# Designing a minibinder for a flea odorant-binding protein

The target is the general odorant-binding protein 19d-like of the cat flea, Ctenocephalides felis, or possibly one domain of it.

Target sequence: MKIFLVIGTLVALYSAAEAAKYTKEEAKEKLLQIGKDCAVETGASSDDIEKLLQKNIPDSKPGKCMINCVYKKLGVMKDGKYHPDAGIEVSAMVHEHDSELMEKVKKIATECDSEAKGEDECEIAAKAMECGVRMAKEHNLMDAIPI

Starting minibinder, 94 residues: DRRRDDDDDIDEELIQAIFDLRAALYDNDFDDEAVSALRSIIRLLDDNNDDDGNDSSSIRIIARIVRLIRSNPDLSDEIRELLREAIRILRRRQ

The predicted pose of the binder on its target:
Amino acid sequence: MKIFLVIGTLVALYSAAEAAKYTKEEAKEKLLQIGKDCAVETGASSDDIEKLLQKNIPDSKPGKCMINCVYKKLGVMKDGKYHPDAGIEVSAMVHEHDSELMEKVKKIATECDSEAKGEDECEIAAKAMECGVRMAKEHNLMDAIPI
Amino acid sequence: DRRRDDDDDIDEELIQAIFDLRAALYDNDFDDEAVSALRSIIRLLDDNNDDDGNDSSSIRIIARIVRLIRSNPDLSDEIRELLREAIRILRRRQ
């Protein structure tokens, strides 16, 4: 009985913490850590890292695979495919309170599905990022990107 | 004091330090001279990581980092600490 109450309390606390929304600054810190881990995992060069921080798409294989690594950790890439619903969910962790912004995010994520195709998952991820950044610029949404 | 015997771990630390330096440069508005010097150091760190990091090369890079810190008293504490960490990694890599 006493052990039962303690376990139930711990589960509720973990669940509430996992549901916590991110501020833009918290999201930036998490994304930078994911990016750093992925730079190590893929062997991305310093030039690849600079391009990605500037939101440009590297030409190199390691740089494109760094994008894929980040997207896999976010769930945007899974089983070699782009998943627009996961991208919408990630954006909502920061912006769910802004319904006008989220409608534009849904449009961008969905429209980029047609461009994010191919057999090489690193190329698919690079195409998804290229499309997403380009459409964010067209809609004046670059400030919504935490980095 | 634990020494790392695995060169992959040291290389990972150097890649992490390079990432942090580039991220800090992206977030900050330094004057052109400081930016140019910092980019030069990042390039040397990249080359050292690719060339097995021989002792002669590491010593020269450390000296240039020390000179940069001394020549730019207005560098942020964040950048100074990142450069000191790079020095620590290079010393362990010998």

The site is mostly helical. It includes the target's nonpolar L32, A39, V40, I49 and L53, basic K28 and K36, acidic D37, D47 and E50, and polar S46. The binder faces it with helices 1 and 2.

All structures and binding effects here are model predictions, and experiments might show otherwise. Each candidate is compared with the reference, the best design so far, which is initially the starting binder.

## Candidate 1

Q: After E12F and I18V, does predicted binding go down?

A: Yes, sharply. In helix 1 of the reference, E12 rests against target V40 and I18 against target S46. The edits swap a charge for a bulky ring and shorten a nonpolar side chain. The candidate has no reliable pose, so the cause is unclear.

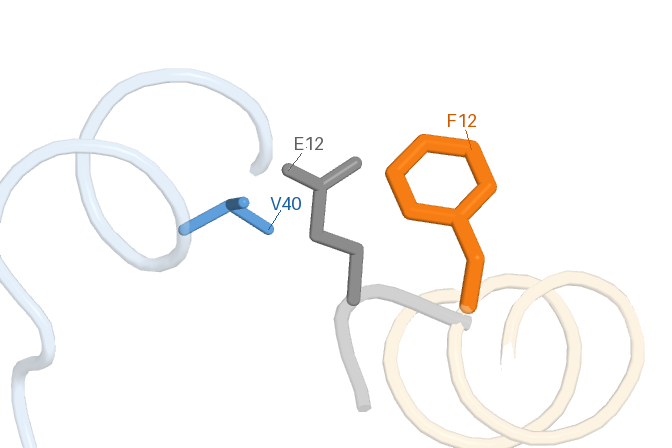
E12F near target V40, with the old side chain gray, the new one orange and target residues blue. Dashes in these pictures mark polar contacts in a single prediction; the description keeps to bonds found in a majority of the models.

## Candidate 2

Q: Does predicted binding rise after I15L and I18M?

A: No, it falls steeply. Binder I15 lies against target A39 and V40, near the I18 contact with target S46. Both replacements stay nonpolar, so shape may matter, but no trustworthy pose emerges to confirm it. The reference stays.

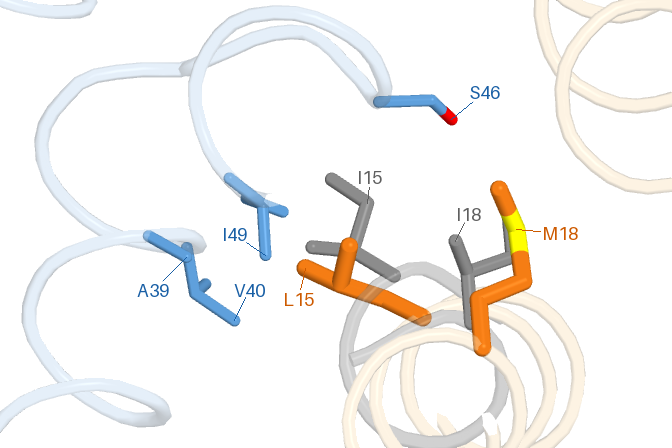
I15L and I18M with target A39, V40, S46 and I49.

## Candidate 3

Q: Is this binder improved by E12A and I18T?

A: It appears not; predicted binding worsens. Alanine shortens the side chain meeting target V40, and threonine puts a smaller, polar group where I18 meets target S46. The new placement is uncertain, and both edits are dropped.

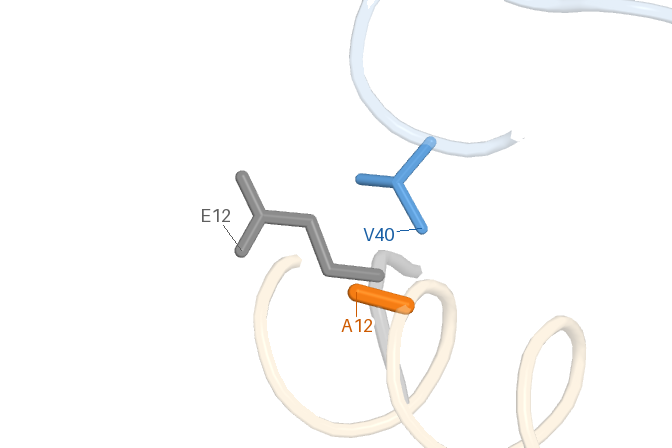
E12A beside target V40.

## Candidate 4

Q: After F19H and I42M, does predicted binding go down?

A: Yes, by a lot. F19, in helix 1, nestles among target L32, G35, K36 and I49, while I42, in helix 2, only grazes target S46. Polar histidine may suit that largely greasy patch poorly, though the candidate cannot be placed with confidence.

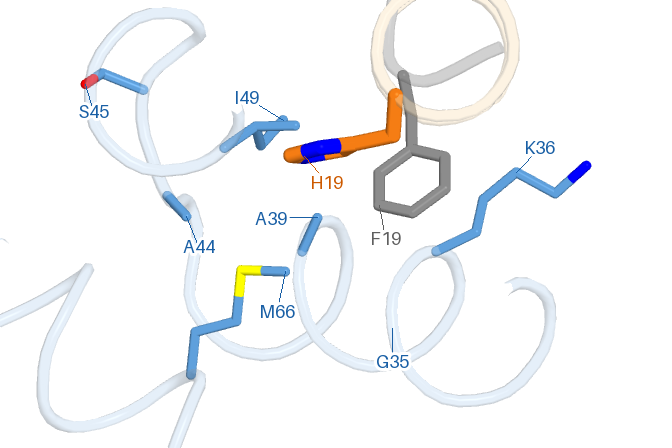
F19H laid onto the earlier pose, with target residues including G35, K36, A39 and I49.

## Candidate 5

Q: Does predicted binding rise after Y26Q and D46H?

A: No, it drops heavily. Binder Y26 leans on target L53 and Q54 and hydrogen-bonds to K55 and the L53 backbone. Binder D46 hydrogen-bonds to target S46. Losing the ring or the carboxylate could be costly, but there is no dependable pose to check.

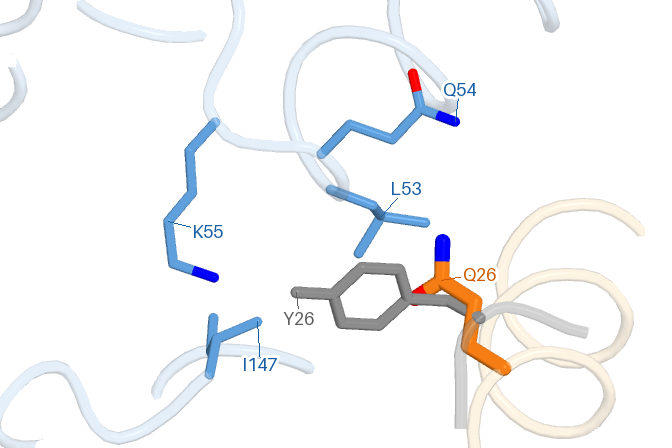
Y26Q laid onto the earlier pose, with target L53, Q54, K55 and I147.

## Candidate 6

Q: Is this binder improved by F19L, A23S, Y26I and D27E?

A: It appears not; predicted binding is far worse. Helix 1 loses its rings at 19 and 26, gains a hydroxyl near target L53, and lengthens the acid that pairs with target K28. The lost rings are plausible culprits, but the pose is unresolved. The starting binder remains the reference.

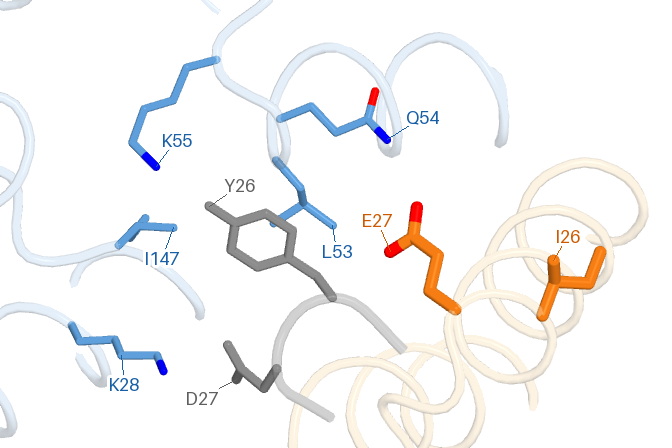
Y26I and D27E laid onto the earlier pose, with target K28, L53, Q54, K55 and I147.

## Candidate 7

Q: After E12K and Q16E, does predicted binding go down?

A: No, it goes up greatly. K12 keeps the contact with target V40, and E16 keeps target K36 while also reaching V40. An acid near K36 may be favorable, although no new salt bridge appears, and these modest contact changes hardly explain the gain. This candidate becomes the reference.

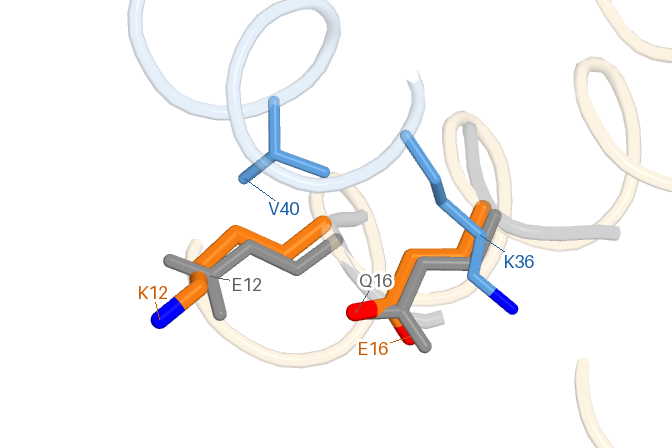
Q16E and E12K with target K36 and V40.

## Candidate 8

Q: Does predicted binding rise after Y26H and D46E?

A: Yes, it rises. H26 preserves the hydrogen bond to the target's L53 backbone and the contacts with L53 and I147, while giving up Q54 and K55. Binder D46 only rests on target S46 in the reference. The longer E46 also reaches S45 and hydrogen-bonds to the side chain and backbone of S46, which may account for the gain. Both edits carry forward.

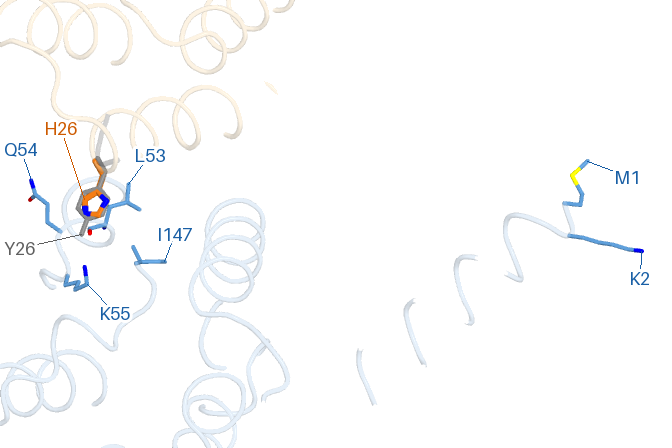
Y26H with target residues including L53, Q54, K55 and I147.

## Candidate 9

Q: Is this binder improved by D20T and A23T?

A: It appears not; predicted binding weakens. Neutral T20 loses the salt bridge from D20 to target K36. T23 settles against target L32, which alanine only brushes, but that seemingly fails to make up for the lost charge pair. The reference stays.

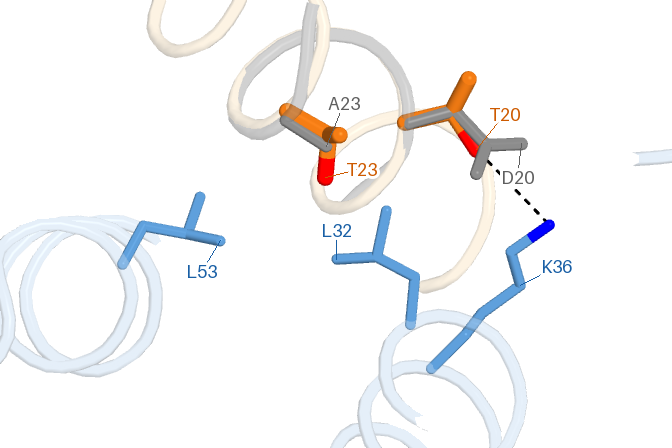
A23T and D20T with target L32, K36 and L53.

## Candidate 10

Q: After E16F and E46M, does predicted binding go down?

A: Yes, severely. Nonpolar side chains replace the binder's acids beside target K36 and S46. Methionine cannot reproduce the hydrogen bonds of E46, a likely cost, though no credible pose is available to inspect.

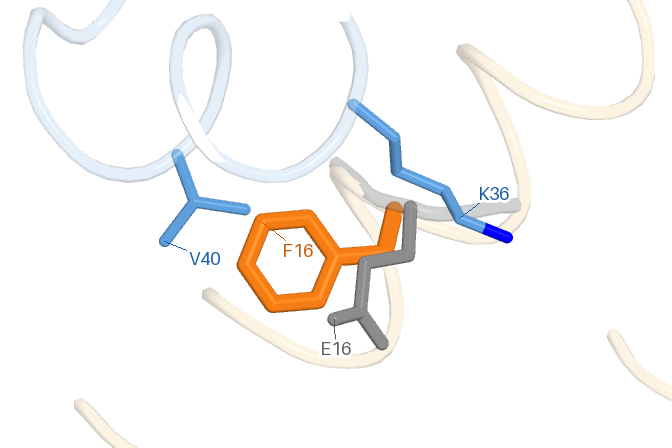
E16F laid onto the earlier pose, with target K36 and V40.

## Candidate 11

Q: Does predicted binding rise after E16S and I42V?

A: No, it falls. S16 still touches target K36 and removes a like charge near target D37, while V42, like isoleucine, skims target S46. Binder R22 shifts its hydrogen bond from the S46 backbone to the side chain and stops packing there. These contacts give no clear explanation, and the edits are discarded.

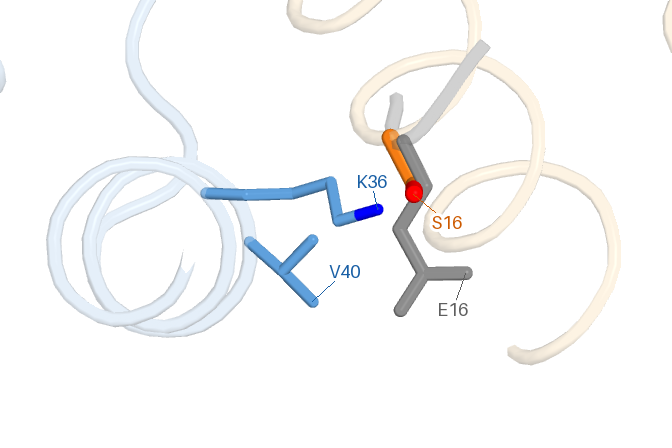
E16S with target K36 and V40.

## Candidate 12

Q: Is this binder improved by R22E and D27Y?

A: It appears so; predicted binding strengthens. In helix 1, E22 still lies against target S46, I49 and E50. However, it loses arginine's hydrogen bond to S46 and salt bridges to D47 and E50, and it puts a like charge near E50. Y27 trades a salt bridge with target K28 for packing against K28 and L32. The ring's added surface may outweigh these losses, but neither edit is tested alone. This is the new reference.

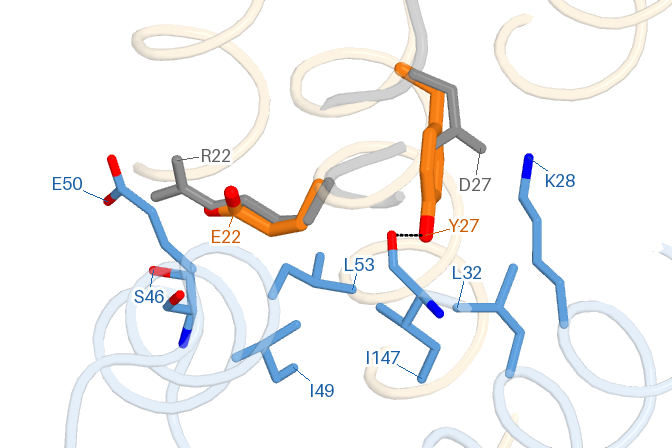
R22E and D27Y with target residues including K28, L32, S46, I49 and E50.

## Candidate 13

Q: After I15V and E46L, does predicted binding go down?

A: Yes, it goes down. V15 retains isoleucine's contacts with target A39 and V40. Binder L46 loses glutamate's hydrogen bonds and hardly reaches target S46, making it the likelier cause. The reference stays.

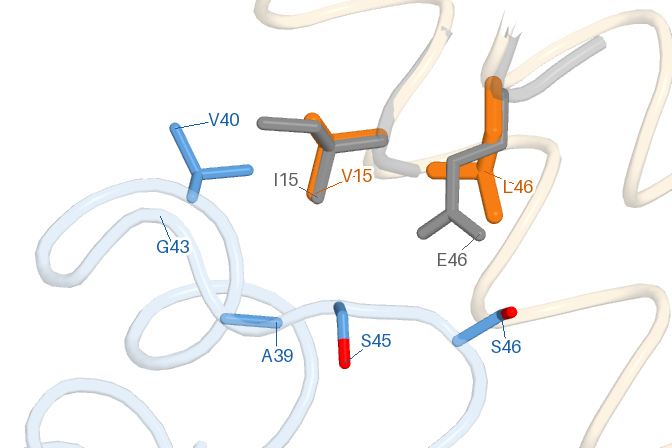
I15V and E46L with target A39, V40, G43, S45 and S46.

## Candidate 14

Q: Does predicted binding rise after I15V, E16D, E22N and I42L?

A: No, it falls a long way. V15 keeps its contacts, D16 leaves target V40 but forms a salt bridge with K36, and N22 hydrogen-bonds to target S46 while packing only on I49. L42 loses touch with the target. Elsewhere, binder R64 replaces R39 as the partner of target E50, and binder E46 loses its hydrogen bonds to S46. Disturbing helix 2 may cost more than the new bonds return.

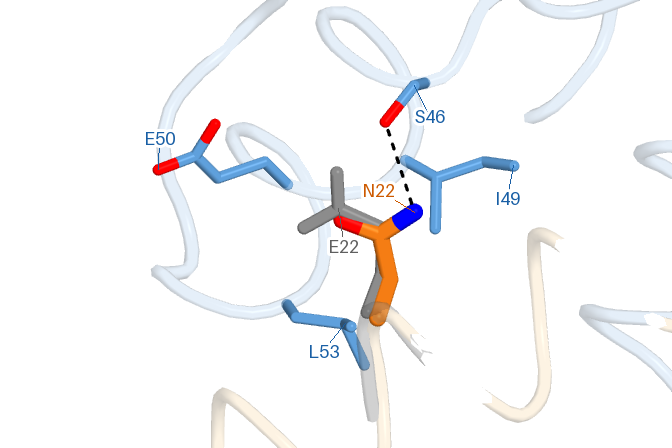
E22N with target S46, I49, E50 and L53.

## Candidate 15

Q: Is this binder improved by D1S, I15A, A23V and D32P?

A: It appears so; predicted binding increases. V23 packs against target L32 and L53, a good chemical match. A15 withdraws from target A39, which binder F19 now reaches, while binder E16 and Y27 lose target V40 and L32, respectively. S1, at the N-terminus, and P32, in helix 2, make no lasting target contact. Better nonpolar fit may explain the gain. All four edits enter the reference.

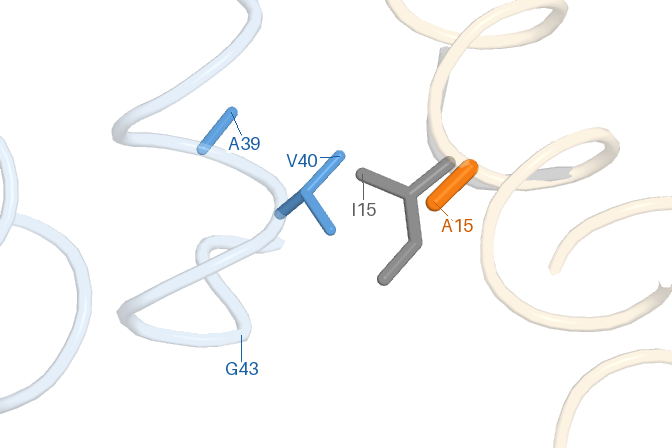
I15A with target A39, V40 and G43.

## Candidate 16

Q: After P73G and I89D, does predicted binding go down?

A: Yes, substantially. Neither binder position steadily contacts the target, before or after. Glycine may loosen its loop, and aspartate may destabilize helix 4. Binder A15 gains packing on target V40, but F19, R39 and E46 lose packing on target A39, E50 and S45, respectively, suggesting an indirect effect.

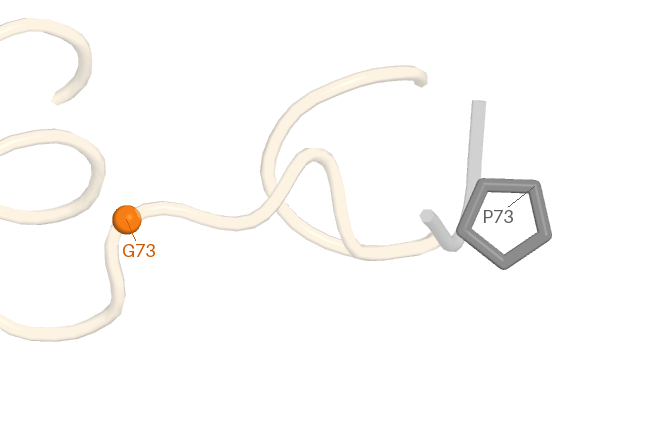
P73G with the old binder laid onto the new pose and no target residue close enough to draw.

## Candidate 17

Q: Does predicted binding rise after R39Y and E46L?

A: No, it falls sharply. Helix 2 loses both the R39 salt bridge to target E50 and the E46 hydrogen bonds to target S46, and neither replacement holds a contact. The pose shifts, with binder A15 gaining target V40 and F19 losing A39. These polar links probably help position the binder. The reference stays.

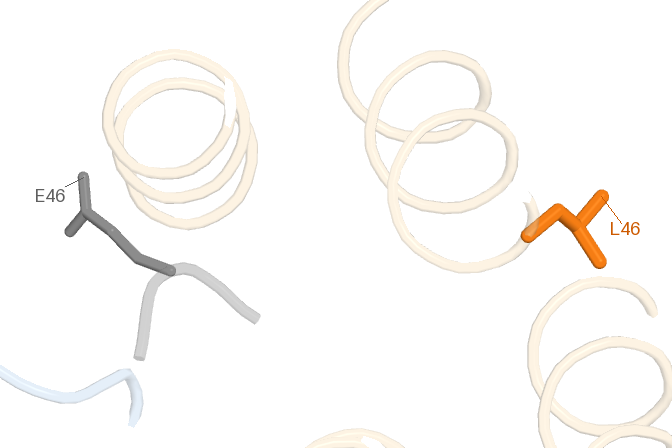
E46L with the old binder laid onto the new pose and no target residue close enough to draw.

## What this target wants

The best design is candidate 15, which combines D1S, E12K, I15A, Q16E, R22E, A23V, Y26H, D27Y, D32P and D46E. Its interface is modelled with confidence, and its predicted binding is far better than at the start.

Final sequence: SRRRDDDDDIDKELAEAIFDLEVALHYNDFDPEAVSALRSIIRLLEDNNDDDGNDSSSIRIIARIVRLIRSNPDLSDEIRELLREAIRILRRRQ

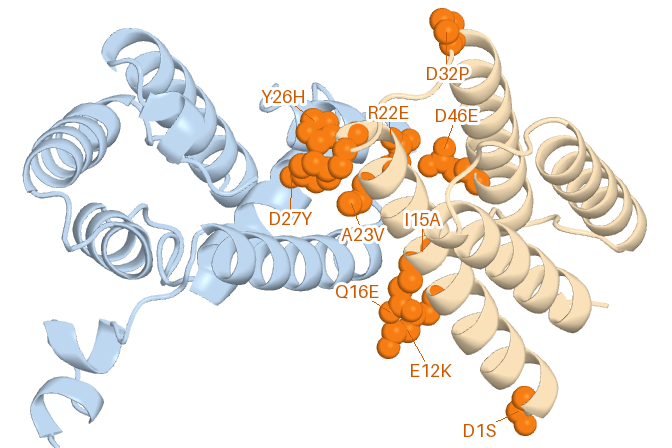
The final complex, with the target pale blue, the binder pale orange and side chains that differ from the start as orange spheres.

Because edits always come in groups, preferences at single positions are inferences. On binder helix 1, the predictions favor phenylalanine at 19 against target L32, G35, K36, A39 and I49, with valine at 23 covering L32 and L53. They favor a hydrogen-bonding ring at 26 for the L53 backbone, and tyrosine at 27, which finally lies on K28 and bonds to the I147 backbone. Glutamate at 16 and aspartate at 20 suit target K36. Lysine at 12, alanine at 15 and glutamate at 22 belong to improved candidates, though their own contributions are unknown.

On helix 2, the predictions favor arginine at 39 for target E50 and glutamate at 46 for target S46.

They disfavor nonpolar residues at binder 46, removing the rings at 19 or 26, and neutralizing 20. Every candidate that alters I18 or I42 also fares worse, as does the one pairing a loop glycine with an acid in helix 4, away from the interface.